# Shaping a nanobody against a Thalassotalea STAS/SEC14 protein

Our target is a STAS/SEC14 domain-containing protein from Thalassotalea, and our binder is a nanobody of 118 residues.

The target sequence, possibly one domain of the full protein: MLYRLSFGYIKKLSENTAEVIVNNNVTFTLEMVEEYETFLQQHYSNKLGILVNKINRYTYTPEAQLCIGSLSNIAAFAIVHYHPFDAKQTNILAHARSVDKLNMKTFDGYQLGRECALNWLKLELQNCHS

The starting nanobody: QVKLEESGGGLVQAGGSLRLSCAASGSISSVDKMGWFRQAPGKEREFVADIRLSDGGTYYADSVKGRFTIYRDNYKNTVYLQMNSLKPEDTAVYYCNALKLKLREVYWGQGTQVTVSS

Predicted starting complex, target first:
Amino acid sequence: MLYRLSFGYIKKLSENTAEVIVNNNVTFTLEMVEEYETFLQQHYSNKLGILVNKINRYTYTPEAQLCIGSLSNIAAFAIVHYHPFDAKQTNILAHARSVDKLNMKTFDGYQLGRECALNWLKLELQNCHS
Amino acid sequence: QVKLEESGGGLVQAGGSLRLSCAASGSISSVDKMGWFRQAPGKEREFVADIRLSDGGTYYADSVKGRFTIYRDNYKNTVYLQMNSLKPEDTAVYYCNALKLKLREVYWGQGTQVTVSS
């Protein structure tokens, strides 16, 4: 199932996994974080794995960097990169959130990264359920 | 509401030190983290350091690690950024922030200018 939001779209891949795609040239704001997390709360009640598929170039405001991914039921974030810009943006977010110890892992989209990311999310979700 | 007041900025020569202060007031009991971002002319505001108030855990951007130290005063609701071995690249407006994570509320100070001359 594909759901359109103000910043892009979310695909419900399973009862425990969502794929997020942000539109090109978006500056992801705190209002978009609220929209995104409200959607996740409405559609998922159990432990959740997030696939962030960076097929487009986008950035985060400082407020969004500080707040995104804070839902307690998010077990893991798998980040798929296609461009050095994506890696830079992911590093900026990771540094701002390192104290929070977010469970994040990056994958190279040109080397089966999406498939590897989904497999990794499945393993992380099994570990949290045990 | 949370009010943040930065101080301690100024002009310093390369290799010098400054200590920034950020005093928090208002509804501060639900603040989870405090930290610092900086913005150089023509650049995006970037993360510098933060501290989690519950356990004192800290983190630093790679560009400042080993030179900057963030710490808090438990009695004054104040966070400090000790900046040592300053470089011209550290020249920026430094902004304190406070985060109420569950409410998704981010508060910013007005900024304090740090200028490092060669």

The site is mostly helical. On the target, P62, L66 and C67 offer a nonpolar patch beside E63 and a loop bearing S70. The acidic E34 and E37 form another part of the site, and the stretch from H95 to D100 a third. We number straight along each chain, without an antibody numbering scheme. Every structure and binding outcome you meet here is computed, not measured.

Each trial modifies the best design so far, which we call the reference.

## Trial 1: Y59T+N97A

We begin with Y59T+N97A. The binder's Y59, in CDR2, hydrogen-bonds to target H95 and rests against H95 and S98. Its N97, in CDR3, just grazes target L66.

The predicted binding call: greatly weakened relative to the reference. The variant has no reliable placement on the target, so we cannot read its contacts. Threonine may fall short of H95, but we cannot separate that from the effect of the alanine.

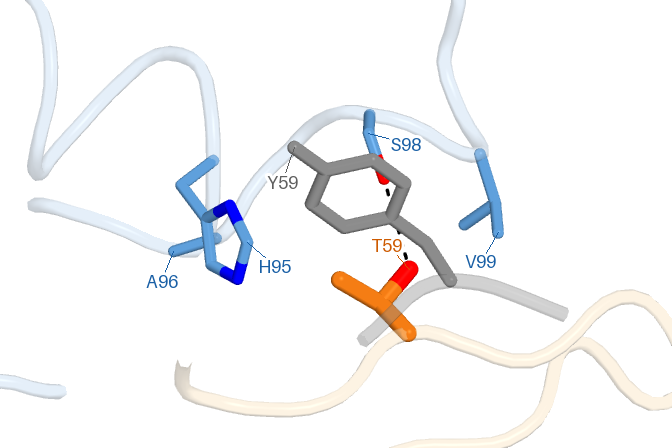
Y59T near target H95, S98 and V99, with the old side chain in gray, the new one in orange and target residues in blue. Each close-up shows one of several predicted models, with close polar atoms joined by dashes; the discussion ignores those that don't recur across predictions.

## Trial 2: R104H

R104H puts histidine in place of a CDR3 arginine that lies against target E34 and forms a salt bridge with E37.

The bottom line on R104H is far poorer predicted binding, with no trustworthy structure for the complex. Histidine is shorter and mostly uncharged at neutral pH, so it probably serves this acidic patch poorly.

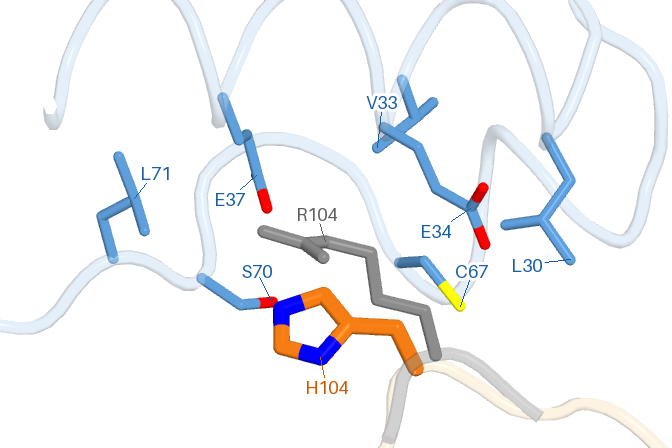
R104H laid onto the earlier design's pose, near target E34, E37 and C67.

## Trial 3: V106H

Now take V106H, also in CDR3. The valine sits against target E63 and L66.

Compared with the reference, V106H is predicted to reduce affinity sharply. Where the nanobody would sit becomes uncertain. A plausible reading is that a polar ring fits badly where a compact, nonpolar side chain meets the target's leucine.

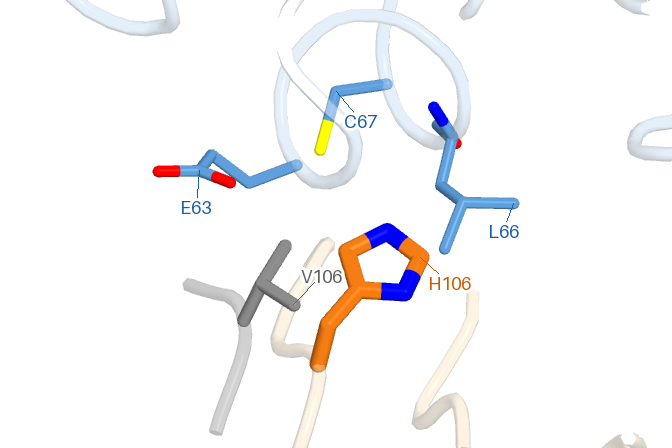
V106H beside target E63, L66 and C67.

## Trial 4: R104Y

With R104Y, tyrosine replaces the binder arginine that touches target E34 and pairs with E37.

The R104Y variant is one to drop: it is expected to bind far worse, and no convincing complex emerges. Tyrosine offers bulk and a hydroxyl but no positive charge. Taken with histidine, it suggests that arginine's charge, or its flexible reach, matters here.

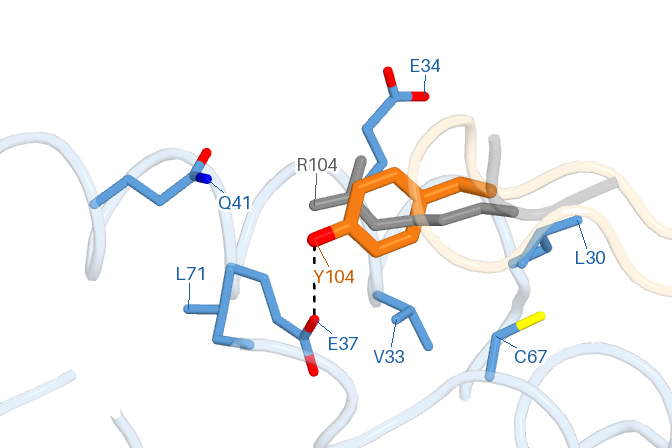
R104Y among target L30, E34, E37 and C67.

## Trial 5: K33R

Let's move to CDR1 for K33R. The binder's lysine leans on target D100 and forms a salt bridge with it, close to the like charge of target R97.

Relative to the reference, K33R seems to favor complex formation in the prediction, so we carry it forward. Arginine keeps the salt bridge, remains near R97, and adds a hydrogen bond to the backbone of target L66. Elsewhere, binder D62 gains a hydrogen bond to target H95. The likely advantage is arginine's broad guanidinium group, which can engage an acid and a backbone carbonyl together.

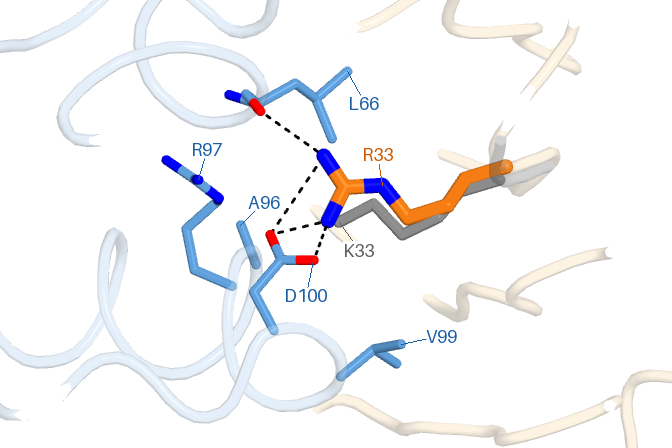
K33R with target L66, R97, V99 and D100.

## Trial 6: S30G

S30G removes the side chain of a CDR1 serine that has no lasting contact with the target.

Should S30G be adopted, we expect the target to be held about as tightly, so the reference stands. Glycine makes no consistent contact either. Binder D50 picks up packing against target V99, without apparent benefit. Position 30 probably lies outside the working interface.

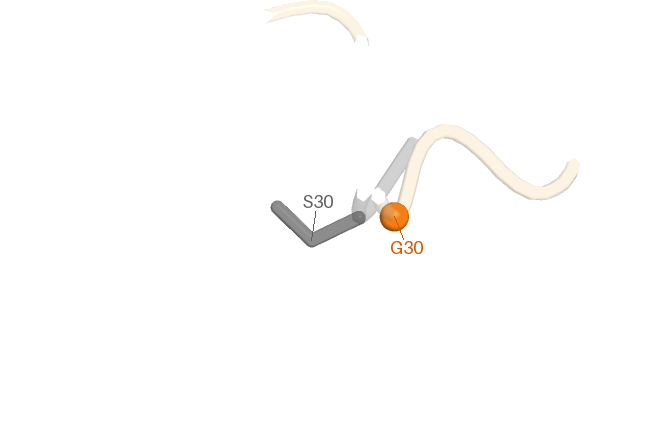
S30G, with no target residue near enough to draw.

## Trial 7: R52K+L101N

R52K+L101N alters two loops. In CDR2, R52 lies against target V99 and hydrogen-bonds to its backbone. In CDR3, L101 touches target C67 and S70.

The computed binding call is improved, and the reference becomes K33R+R52K+L101N. K52 still meets V99 but lacks the backbone bond, while N101 hydrogen-bonds to S70. Binder R104 trades its packing on target E34 for C67 and S70, and binder Y59 stops packing against target H95. An amide may suit the polar serine better than leucine does, though this trial alone cannot assign the credit.

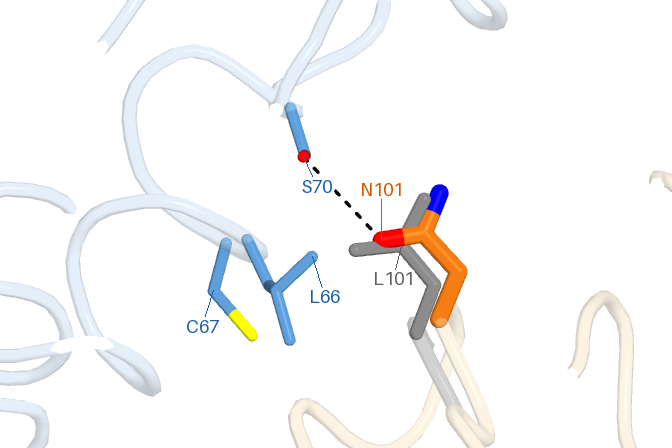
L101N beside target L66, C67 and S70.

## Trial 8: N101S+V106I

N101S+V106I shortens the binder residue that hydrogen-bonds to target S70 and enlarges the one resting on target E63 and L66.

The bottom line is much poorer modelled binding, with no dependable view of the interface. Serine might not reach its partner, or isoleucine might crowd its neighbors. Both changes look conservative, and either could be responsible.

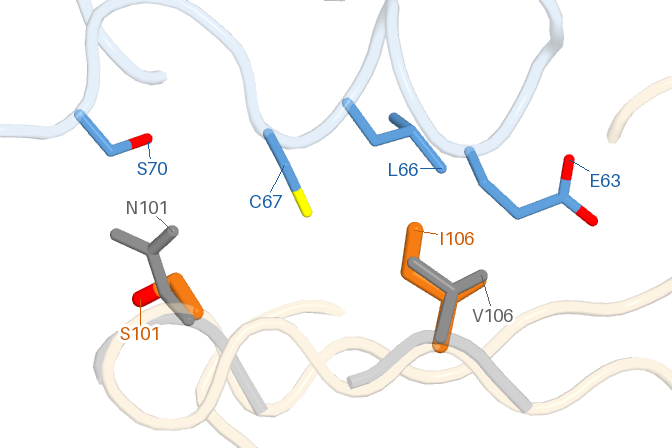
N101S+V106I with target E63, L66, C67 and S70.

## Trial 9: N101D

Consider N101D, which turns the binder amide bonded to target S70 into a carboxylate of nearly the same shape.

Against the reference, N101D is predicted to lower affinity steeply, and the bound arrangement is unresolved. Aspartate's side chain cannot donate a hydrogen bond as asparagine's can, and it brings negative charge to a site with several acids. Either difference could explain the loss.

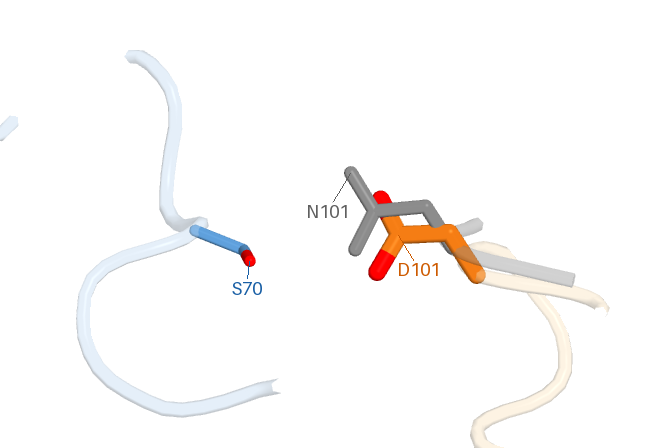
N101D next to target S70.

## Trial 10: N101H+V106R

N101H+V106R makes both CDR3 side chains larger. In the reference, the asparagine bonds to target S70 and the valine contacts target E63 and L66.

We drop this variant, which is computed to bind far worse and finds no credible seat on the target. You might imagine arginine pairing with E63, but we see no sign of a benefit. Added bulk at either position may be the obstacle.

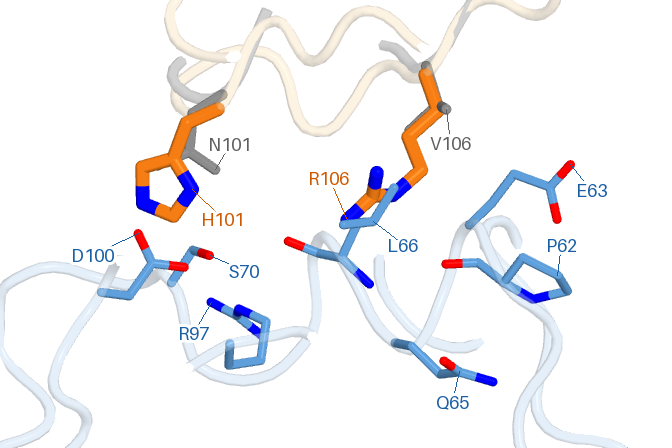
N101H+V106R overlaid on the earlier design's pose, near target E63, L66 and S70.

## Trial 11: K52L+Y59M

Back in CDR2, K52L+Y59M introduces two nonpolar side chains. At present, K52 touches target V99, and Y59 lies over target S98 and V99.

Relative to the reference, the pair is predicted to strongly disfavor complex formation. The modelled geometry is too uncertain to explain why, or which change matters. Simply offering V99 greasier neighbors does not appear to be enough.

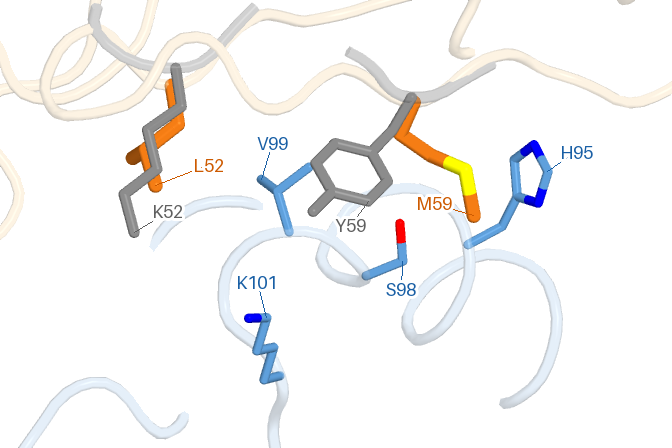
K52L+Y59M near target H95, S98, V99 and K101.

## Trial 12: K52R

K52R restores the starting arginine where the binder's lysine now rests against target V99.

Were K52R adopted, the predicted grip would be about equally tight, so we keep lysine. Arginine retains the packing and regains its hydrogen bond to the V99 backbone, apparently to little effect. Because this variant undoes half of trial 7 and keeps the gain, L101N is the likely source of that improvement.

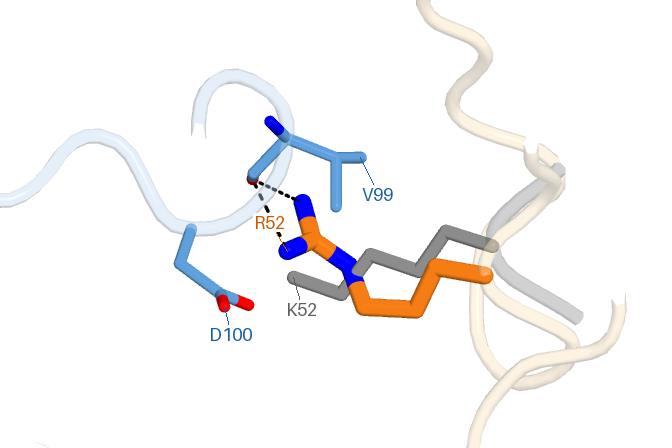
K52R beside target V99 and D100.

## Trial 13: N97S

N97S trims the CDR3 asparagine that only brushes target L66.

Here the predicted call is weakened binding relative to the reference. Serine makes no persistent contact with the target. Losing so faint a touch hardly explains the result; perhaps asparagine also helps hold CDR3 in shape.

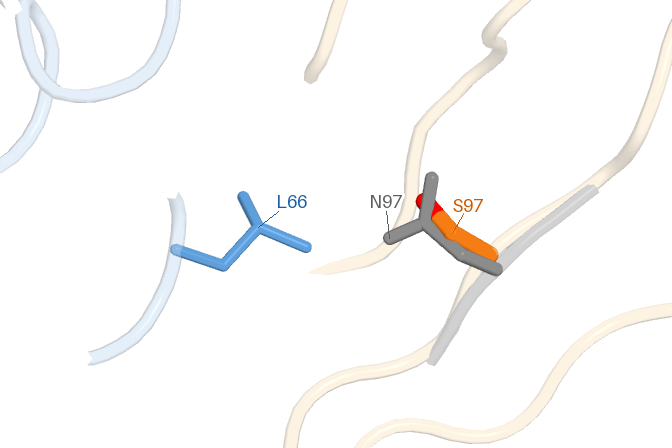
N97S near target L66.

## Trial 14: Y59V+N97D

Y59V+N97D replaces the binder tyrosine covering target S98 and V99, along with the asparagine that skims target L66.

The bottom line is poorer expected binding. V59 touches only V99, and D97 still skims L66. Elsewhere, binder R33 and K52 lose their packing on target V99, and binder F47 loses its packing on target H95. That side of the interface seems to loosen, although we cannot pin this on either change.

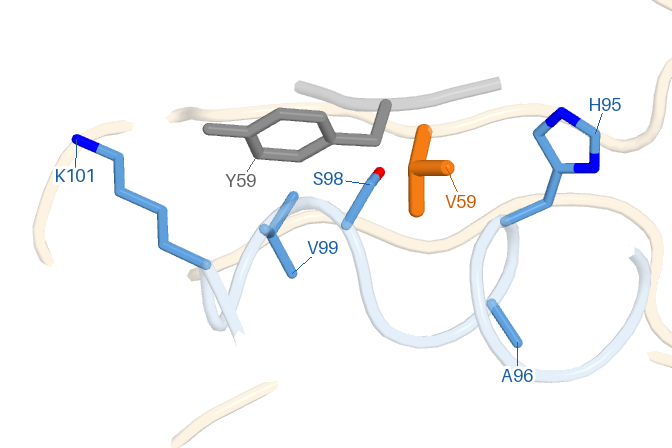
Y59V with target H95, S98 and V99.

## Trial 15: K52R+V106I

K52R+V106I combines two changes we have already met. The binder's lysine contacts target V99, and its valine contacts target E63 and L66.

Compared with the reference, the combination is predicted to cut affinity severely. R52 touches V99 and bonds to its backbone, but sits near the like charge of target K101. I106 keeps valine's partners and adds target C67, while binder R104 loses its packing on target S70.

Since K52R alone is neutral, suspicion falls on V106I, at least in this pairing. Its extra carbon may disturb how CDR3 settles, so an added contact need not mean a better fit.

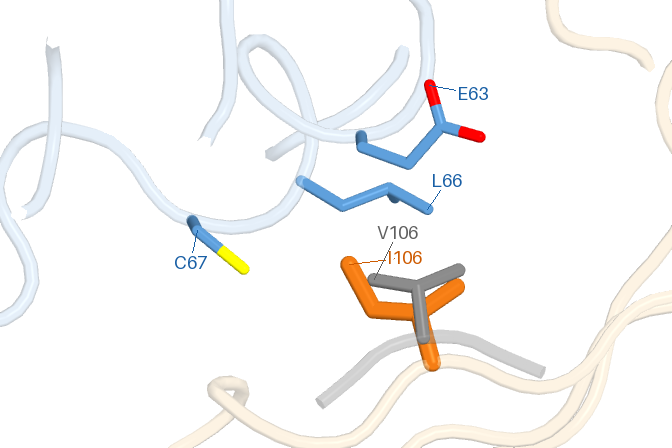
V106I against target E63, L66 and C67.

## Trial 16: V106Y

V106Y places an aromatic ring where the binder's valine meets target E63 and L66.

The V106Y variant is dropped, with far worse predicted binding and no well-defined docking. Every replacement tried at this position, alone or in a pair, is larger than valine, so limited room is a reasonable inference.

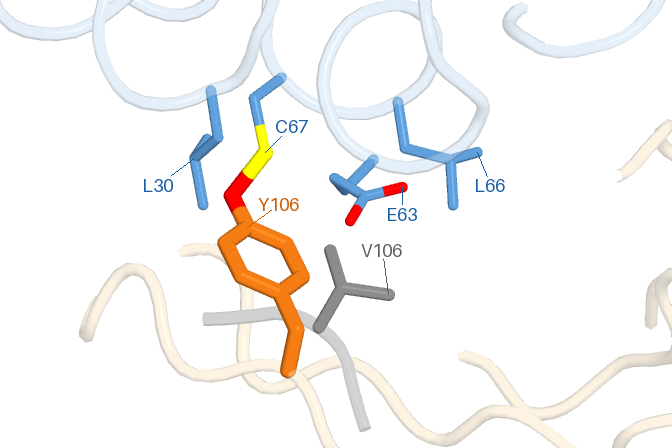
V106Y among target L30, E63, L66 and C67.

## Trial 17: Y59G

Y59G removes the whole CDR2 side chain that lies across target S98 and V99.

Relative to the reference, Y59G is predicted to strongly favor complex formation, and it joins the changes we carry forward. Glycine only grazes S98 and V99, and binder K52 loses its packing on V99, so the contacts do not explain the gain.

Perhaps removing the side chain relieves crowding, or glycine's backbone freedom lets the binder settle better. Threonine, methionine and valine all leave a side chain here, and each comes with a second change, so their results do not contradict this idea.

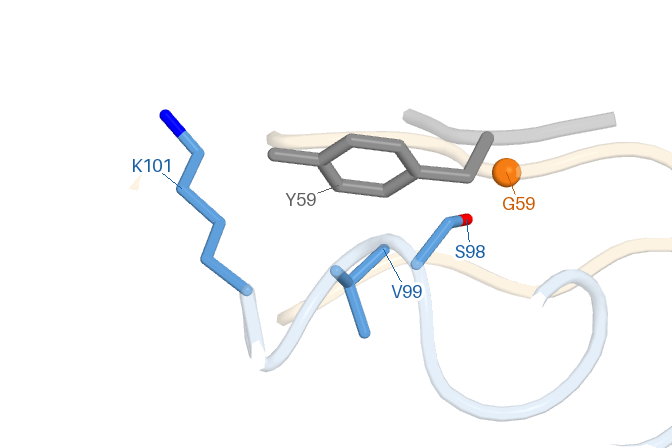
Y59G near target S98, V99 and K101.

## Trial 18: R33K

R33K returns lysine to CDR1. The reference's arginine bonds to the backbone of target L66, touches V99 and forms a salt bridge with D100, close to target R97.

Should R33K be adopted, the target is expected to be held about equally tightly, and arginine stays. Lysine loses the backbone bond but preserves the rest, while binder K52 regains contact with V99. Arginine's advantage in trial 5 therefore seems to depend on the surrounding design.

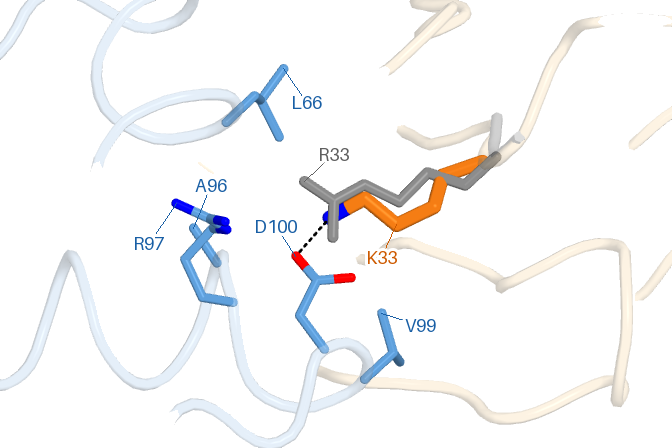
R33K with target L66, R97, V99 and D100.

## What this target wants

Our best design overall is K33R+R52K+Y59G+L101N. It is predicted to bind far better than the starting nanobody, and its interface is modelled with confidence.

The final sequence: QVKLEESGGGLVQAGGSLRLSCAASGSISSVDRMGWFRQAPGKEREFVADIKLSDGGTGYADSVKGRFTIYRDNYKNTVYLQMNSLKPEDTAVYYCNALKNKLREVYWGQGTQVTVSS

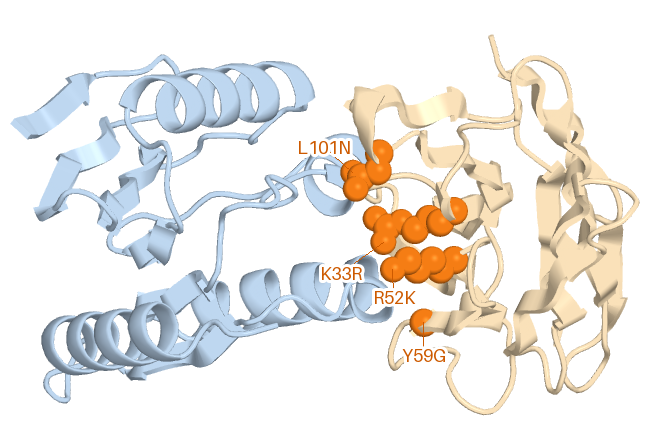
The whole final complex, with the target in pale blue, the binder in pale orange and the side chains that differ from the start as orange spheres.

So what should you take away? Around target P62, E63 and L66, the predictions favor a snug fit, with a compact valine at binder position 106. The binder's framework residues F37, R45 and W108 share that patch, while its F47, D50 and D62 meet the target's H95 to V99 stretch. These supporting residues are never varied, so their preferences remain open.

The predictions also favor positive side chains facing target acids: arginine at binder 104 for E37, and arginine or lysine at binder 33 for D100. They favor a neutral asparagine at binder 101 to hydrogen-bond with target S70, glycine at binder 59, and the original asparagine at binder 97. Binder 52 accepts lysine or arginine.

Finally, they steer us away from enlarging binder 106, replacing the arginine at 104 with an uncharged ring, putting an acid at 101 or trimming 97. On this target, the predictions favor well-matched size and charge over simply making more contacts.